Designing a nanobody against a Microbulbifer antibiotic biosynthesis monooxygenase

A proline in a surface loop is the landmark of this site on the target, an antibiotic biosynthesis monooxygenase from Microbulbifer. The loop leads into a strand, and residues from nearby helices complete the surface. Every structure and outcome described here is computed, and nothing has been measured in a laboratory.

Target sequence: MVHLFLRGNVKDFNAWYKVFTEFMPKLKQMGATTTSVYREINNHRDVTVIHEFASKEDAIKYVNNPEVQEVRNQAGVLAPPQVWYTEIQ

Starting nanobody: QVQLQESGGGLVQAGGSLRLSCTTSGFTLSGYWLSWFRQAPGEEREFVGAIVGAGGYRYYADSVKGRFTISRDNAKNTFYLQMNSLKTEDTAVYYCAAYDTYRAYSDNYYYWGQGTQVTVSS

The predicted pose of the binder on its target:
Amino acid sequence: MVHLFLRGNVKDFNAWYKVFTEFMPKLKQMGATTTSVYREINNHRDVTVIHEFASKEDAIKYVNNPEVQEVRNQAGVLAPPQVWYTEIQ
Amino acid sequence: QVQLQESGGGLVQAGGSLRLSCTTSGFTLSGYWLSWFRQAPGEEREFVGAIVGAGGYRYYADSVKGRFTISRDNAKNTFYLQMNSLKTEDTAVYYCAAYDTYRAYSDNYYYWGQGTQVTVSS
């Protein structure tokens, strides 16, 4: 079980969240079993997302998926996100 | 083992063009997220743009969008920054960098070149 942490900056949180929410059915099809969204308290453009995947391989496929990369651009993600592949202890 | 080396920097007049190259070794370009950064004296390093993934998705900072283009040539292990309509504000040391999405420890896995100076004169 892998928790994928993604942190990045977006142009506008509400616009990003709308596109992200519309993408969630496809995200689940790609293997994301849970999703949590956070934003920095003092900077709502600084967004962190946590996804759960069955394996690191599945998380890597998601991170590098061309459709996901296009959706990030459409949603107003300003640069490639920071990525962590983690596990619960 | 992973090495990046910038080339193509120099002096250019405002409004001119310059093409930077980042020659790489020790990895396959399409397996990494490839970026350009720049740093002017006394300032923090600034994101310029990136080309990511097998599909070659590109990101650009607002300050360079429409003027700069990133491309890559996987066969030559080289990626490029084409800089058009240069302004004096573009004067900086430009760094290429590669991010290993497989290991993906935040900034700890960013590999950096040595930098190349770009000077834009009025």

Residues are numbered sequentially along each chain, not by an antibody scheme. The proline is target P80, and the starting binder surrounds it with W33 from CDR1, F47 from the framework, and A50, V52 and Y59 from CDR2. Binder Y57 lies against a helix, while CDR3 reaches both helical residues and the strand. Each design below mutates the working design, meaning the best binder so far.

1. What does A104S do in CDR3? Predicted binding is about the same. The alanine rests against target V83 and Y85 in the strand, whereas the more polar serine only grazes Y85. That small nonpolar contact seems to contribute little here, and the starting nanobody remains the working design.

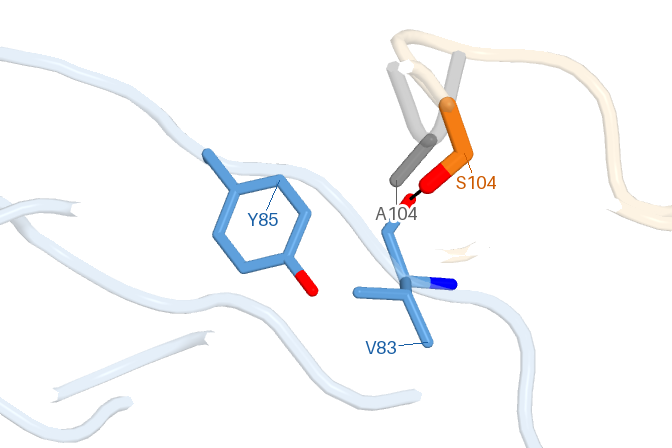
A104S beside target V83 and Y85, with the old side chain in gray, the new one in orange and target residues in blue. Each close-up shows one of several predicted models, with close polar atoms joined by dashes; the text counts only contacts that most of the models share.

2. How does T101S, also in CDR3, fare? Predicted affinity is lower. The threonine hydrogen-bonds to target N64 and, through its backbone, to target Y85, but the serine design cannot be placed reliably on the target. Serine keeps the hydroxyl and lacks only a methyl group, so threonine's extra bulk or its restraint on the loop may be what matters. T101 stays.

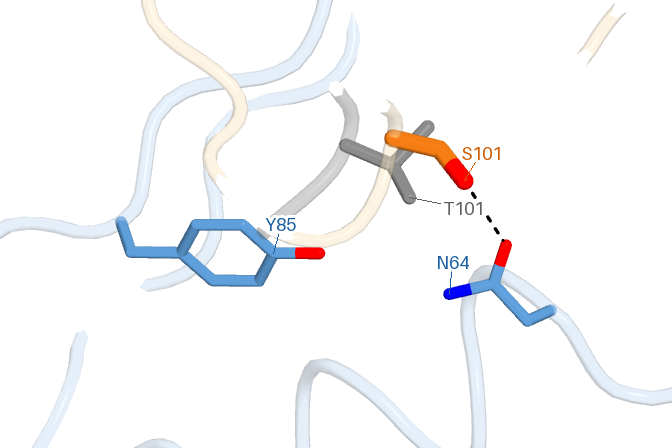
T101S with target N64 and Y85.

3. What follows from Y57Q in CDR2? This design is a far poorer predicted binder. The tyrosine lies across target Q69, E70 and N73 on a helix, and with glutamine no dependable binding arrangement emerges. Although those target residues are polar, their side-chain carbons offer a packing surface, which a flat ring probably covers better than a flexible amide. The mutation is dropped.

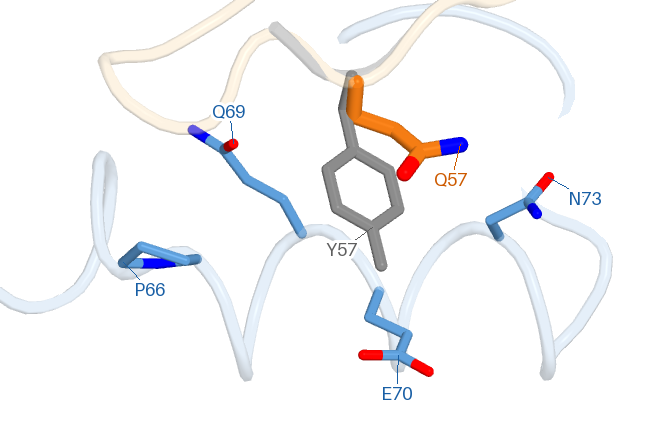
Y57Q, laid onto the earlier design's pose, near target P66, Q69, E70 and N73.

4. What happens with V52Y in CDR2? The modelled interface deteriorates. Valine is part of the cluster around target P80, and the tyrosine design has no well-defined position on the target. A large ring may crowd a space that suits a compact, branched side chain, so the working design keeps V52.

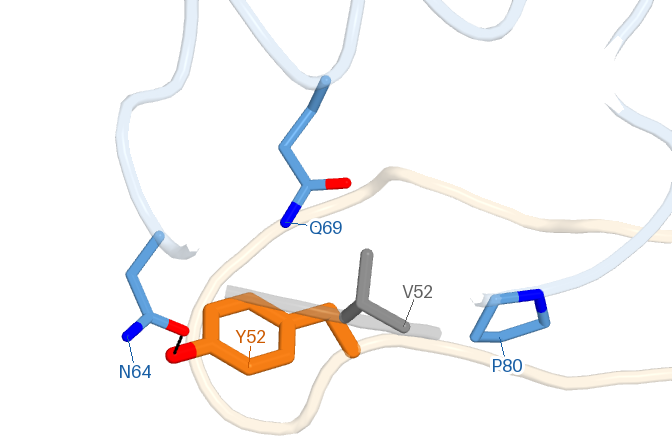
V52Y among target N64, Q69 and P80.

5. How does T101P compare? Predicted affinity is essentially unchanged. Proline keeps the backbone hydrogen bond to target Y85 but gives up threonine's bond to target N64, and binder A104 loses its packing against Y85. Since serine does worse here and proline holds level, carbon bulk or loop shape probably counts for more than the hydroxyl. The working design stays as it is.

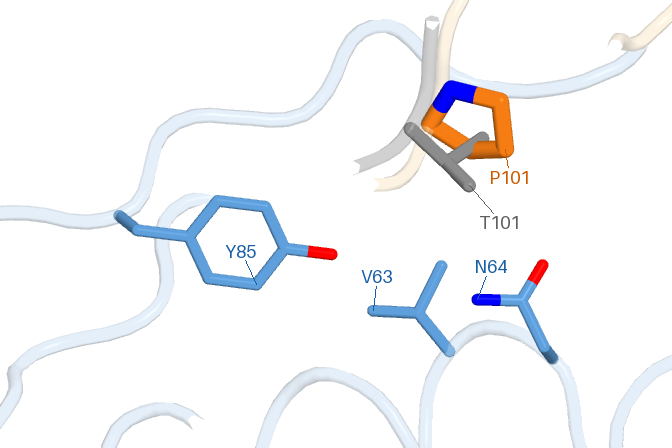
T101P next to target V63, N64 and Y85.

6. What is the effect of Y59V in CDR2? Predicted binding is much weaker. The tyrosine covers target A79 and P80, and the valine design finds no convincing placement. Valine is hydrophobic too, but it probably lacks the reach and breadth to cover this nonpolar stretch of loop. Y59 is retained.

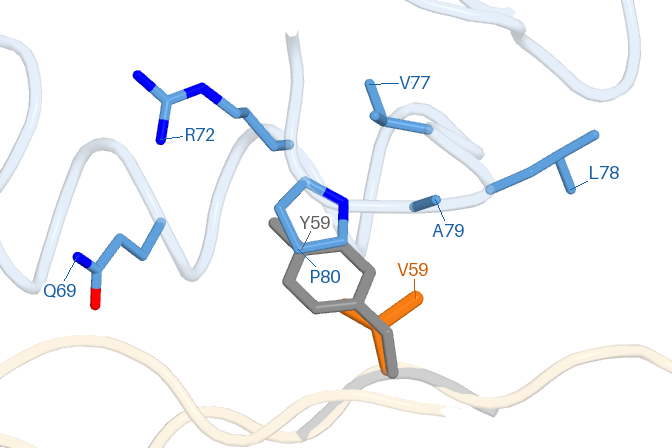
Y59V, laid onto the earlier design's pose, with target Q69, R72 and V77 to P80.

7. What comes of combining W33N in CDR1 with T101F and Y102F in CDR3? Predicted affinity is far lower. In the working design, W33 nestles against target V63, P80, P81 and V83, T101 bonds to target N64 and Y85, and Y102 touches target I60 while its backbone bonds to target K56. The triple mutant gives no trustworthy complex. Losing the broad indole ring is a plausible cause, but the effects cannot be separated, and all three mutations are discarded.

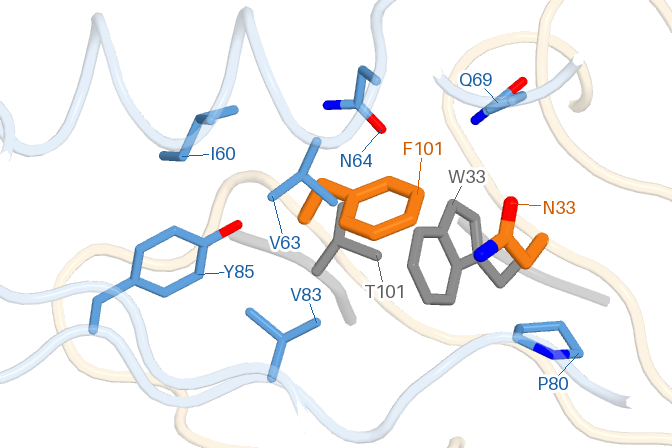
T101F and W33N with target I60, V63, N64, Q69, P80, V83 and Y85.

8. How does the binder respond to Y59D? It becomes a much poorer predicted binder. The ring that lies on target A79 and P80 is gone, and the binder's placement is again uncertain. A short, charged side chain is an unlikely partner for these nonpolar residues, although the similar result with valine suggests that losing the ring is reason enough. The tyrosine stays.

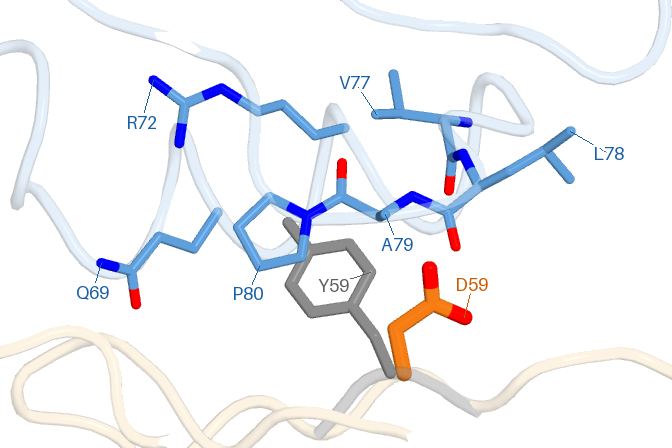
Y59D, laid onto the earlier design's pose, with target Q69, R72 and V77 to P80.

9. What does S106Y change in CDR3? Predicted binding holds about level. The serine only brushes target V83 and W84, and the much larger tyrosine makes just a glancing contact with W84. This position appears to sit at the rim, where the added ring finds little to lie against. The mutation is not carried forward.

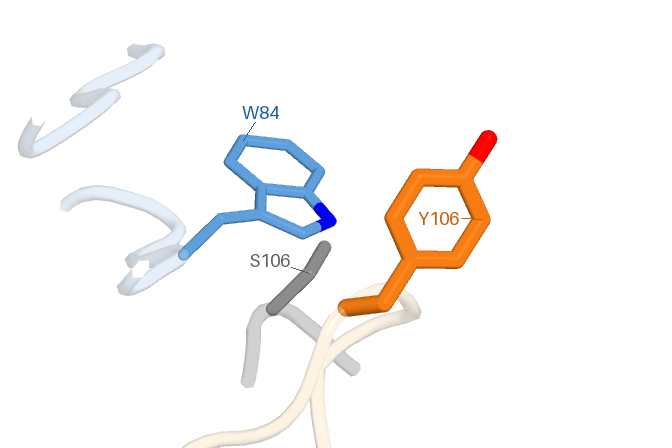
S106Y near target W84, with the old binder laid onto the new pose.

10. What happens when R58T in CDR2 joins T101P and A104S in CDR3? The modelled interface improves. R58 has no persistent target contact, whereas T58 makes a backbone hydrogen bond to target N73. P101 packs against target N64 in place of threonine's hydrogen bond and keeps the backbone bond to target Y85. S104 trades alanine's packing on target V83 and Y85 for contact with W84 and a bond to the Y85 backbone. Binder Y102 also gains contact with target N64. T101P and A104S are each neutral alone, but R58T is not tested alone, so the gain could come from it or from the combination. All three enter the working design.

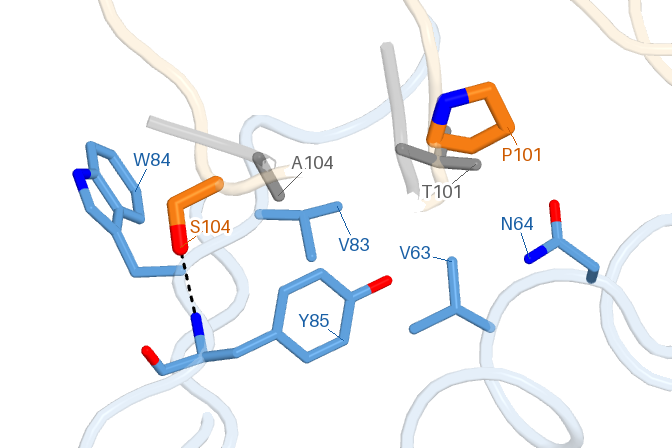
T101P and A104S with target V63, N64, V83, W84 and Y85.

11. Where does Y102F in CDR3 lead? Predicted binding is weaker. Phenylalanine lacks only the tyrosine hydroxyl, and both rings sit against target I60 and N64, so the contacts do not explain the difference. The working design is unchanged.

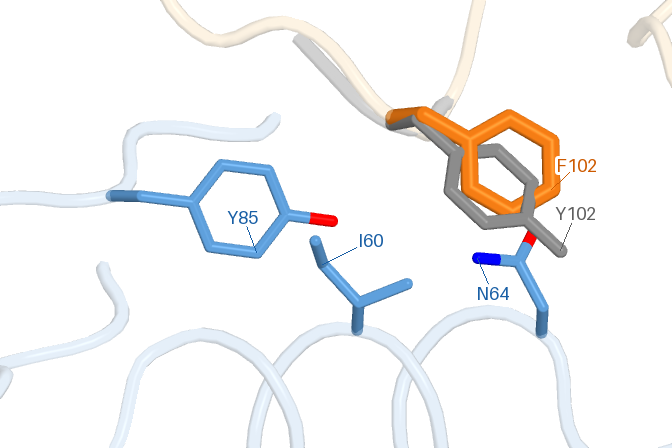
Y102F beside target I60, N64 and Y85.

12. What about S104T? The design is a comparable predicted binder. Serine touches target W84 and bonds to the backbone of target Y85, while the branched threonine keeps no lasting contact with the target. Losing these interactions costs little, which suggests that position 104 is not a main anchor. S104 remains.

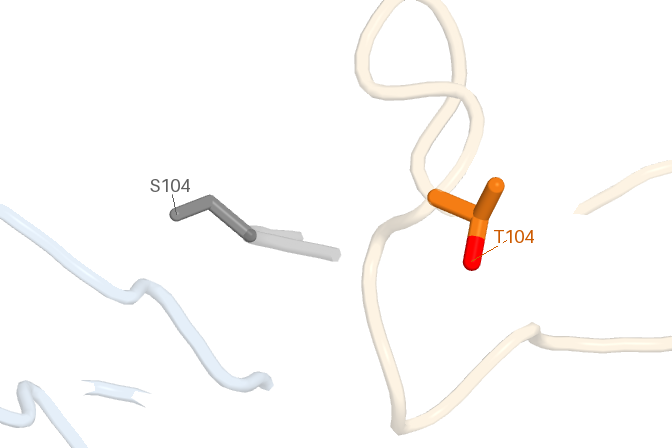
S104T, with the old binder laid onto the new pose and no target residue close enough to be drawn.

13. How does Y102T turn out? Predicted affinity is higher. Tyrosine lies against target I60 and N64, whereas threonine keeps the I60 contact, leaves N64 and makes a backbone hydrogen bond to target K56, a bond also seen in the starting design. An aromatic ring is evidently not required, and the smaller side chain may let the reshaped loop settle closer to the helix. The working design now carries T102.

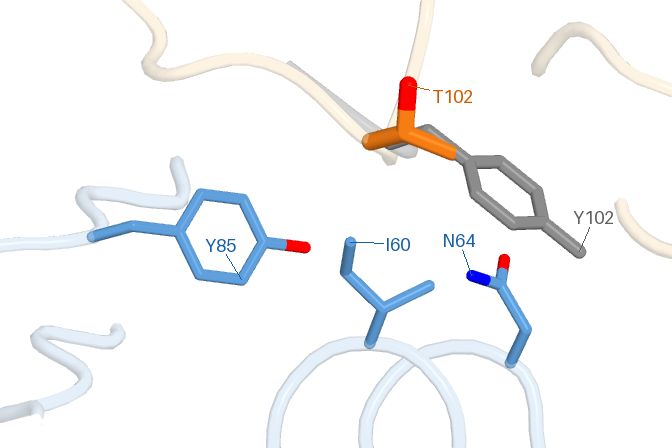
Y102T beside target I60, N64 and Y85.

14. What does R103L do in CDR3? The modelled interface is about as good as before. Arginine and leucine both merely skim target V83 and Y85. Exchanging a positive charge for a hydrophobic group probably matters little because neither engages the strand closely. R103 is kept.

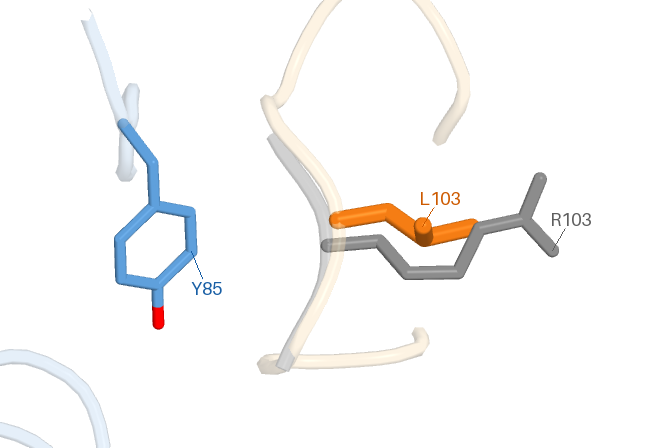
R103L near target Y85.

15. What is the result of W33Y in CDR1? This design is a poorer predicted binder. Tryptophan spans target V63, P80, P81 and V83 and, in the working design, also hydrogen-bonds to target N64. Tyrosine retains only the P80 contact, and binder P101 loses its packing against N64. A single ring seems too small to bridge helix, loop and strand as the indole does, so W33 stays.

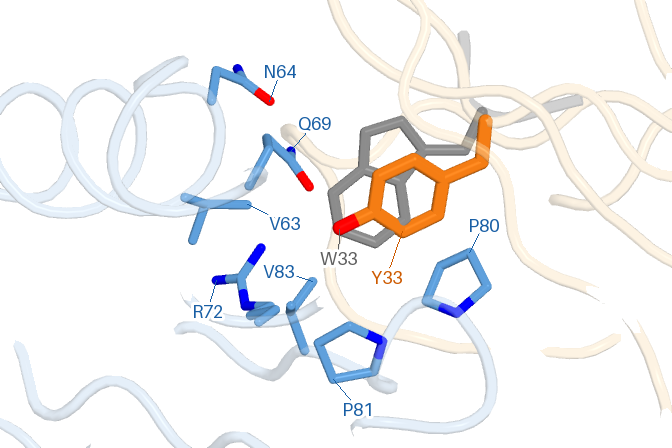
W33Y among target V63, N64, Q69, R72, P80, P81 and V83.

16. How does Y59V behave in the current working design? Predicted affinity is lower, though the drop is smaller than in the starting nanobody. Valine touches target N73 instead of covering A79 and P80. Elsewhere, binder V52 gains contact with target Q69, and binder D62 forms a salt bridge with target K11. These additions apparently do not make up for the ring's packing on the loop, and Y59 is kept.

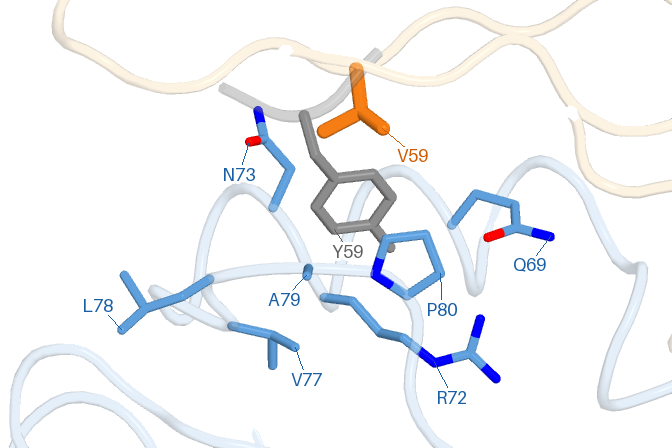
Y59V with target Q69, R72, N73 and V77 to P80.

17. What do Y99R, T102S and N108E do together in CDR3? Predicted binding is little changed. Y99 hydrogen-bonds to the backbone of target V83, and R99 bonds to that of target P81 instead. S102 still touches target I60 but lacks threonine's backbone bond to target K56. Neither asparagine nor glutamate at binder position 108 holds a steady contact. A level result can mean either neutral mutations or opposing effects, and the set is not adopted.

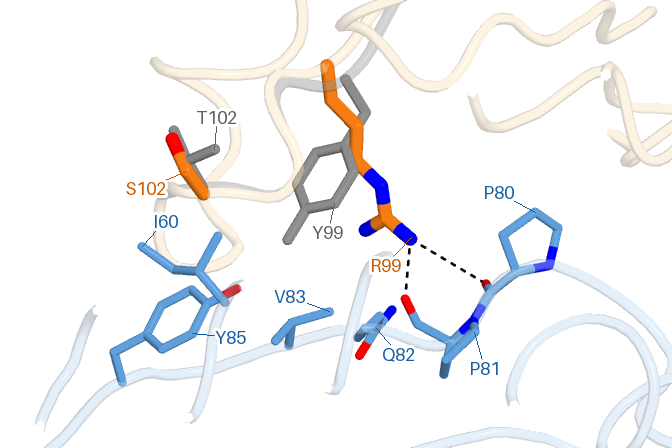
T102S and Y99R with target I60, P80 to V83, and Y85.

18. What does Y99R do alone? Predicted binding is stronger. The hydrogen bond again moves from the backbone of target V83 to that of P81, an interaction that suits arginine's long side chain and hydrogen-bond donors. Binder Y109 now packs against target Q82 and takes over bonding to the V83 backbone, although binder W33 loses contact with V83. The benefit may therefore lie partly in bringing Y109 onto the strand. The comparison also implies that T102S, N108E or both offset this gain in design 17. R99 joins the working design.

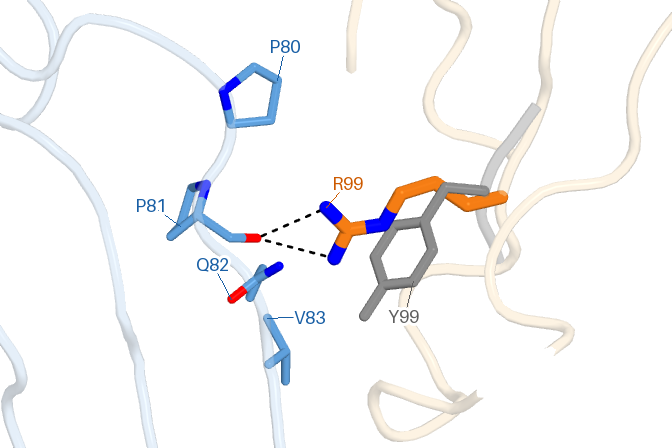
Y99R alongside target P80, P81, Q82 and V83.

19. How does R99K compare? The modelled interface deteriorates. Arginine bonds to the backbone of target P81, while lysine makes no sustained contact. Binder Y109 loses its hold on target Q82 and V83, even as binder W33 regains contact with V83. Positive charge alone appears insufficient, and arginine's reach and flat guanidinium group probably support the arrangement. R99 stays.

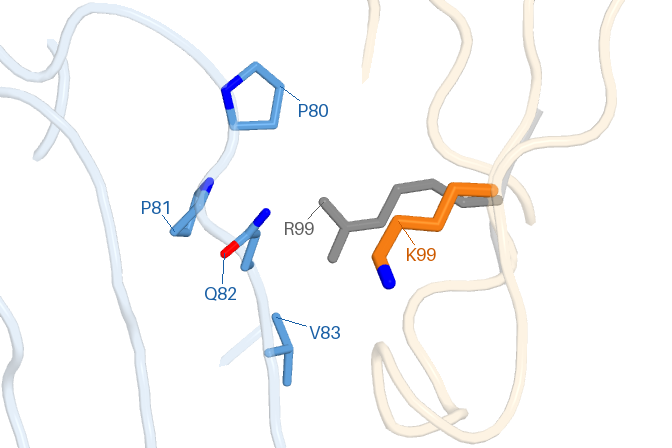
R99K alongside target P80, P81, Q82 and V83.

The best design overall is design 18, which carries R58T, Y99R, T101P, Y102T and A104S. It is a far better predicted binder than the starting nanobody, and its interface is modelled with confidence.

Final nanobody: QVQLQESGGGLVQAGGSLRLSCTTSGFTLSGYWLSWFRQAPGEEREFVGAIVGAGGYTYYADSVKGRFTISRDNAKNTFYLQMNSLKTEDTAVYYCAARDPTRSYSDNYYYWGQGTQVTVSS

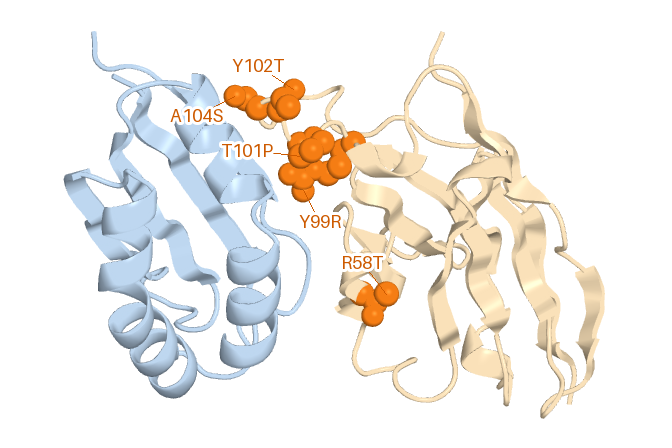
The whole final complex, with the target in pale blue, the binder in pale orange and the side chains that differ from the start as orange spheres.

What does this target want from a binder? The predictions favor a largely aromatic enclosure around target P80. Tryptophan at binder position 33 links that loop to target V63 and N64, and tyrosine at 59 covers target V77, A79 and P80. Binder F47, A50 and a compact V52 complete the enclosure, though F47 and A50 are untested by mutation. Beside it, tyrosine at 57 gives a flat surface for target Q69 and E70.

Along the strand, the predictions favor hydrogen bonds to the target's backbone, supported by ring packing. Arginine at binder position 99 bonds to target P81, while binder Y105 and Y109 bond to target V83 and lie against Q82, with Y105 also reaching target W84. Proline or threonine at binder position 101 preserves a backbone bond to target Y85, and threonine at 102 suits the helix at target K56 and I60. Binder T58, P101 and S104 are favored as a set, with no individual credit established.

The changes to avoid, by these predictions, are shrinking binder W33, removing the rings of Y57 or Y59, enlarging V52 to tyrosine, and the seemingly conservative T101S, Y102F and R99K. The single mutations tried at binder positions 103, 104 and 106 make little difference, so these look like the places where side-chain choice is freest.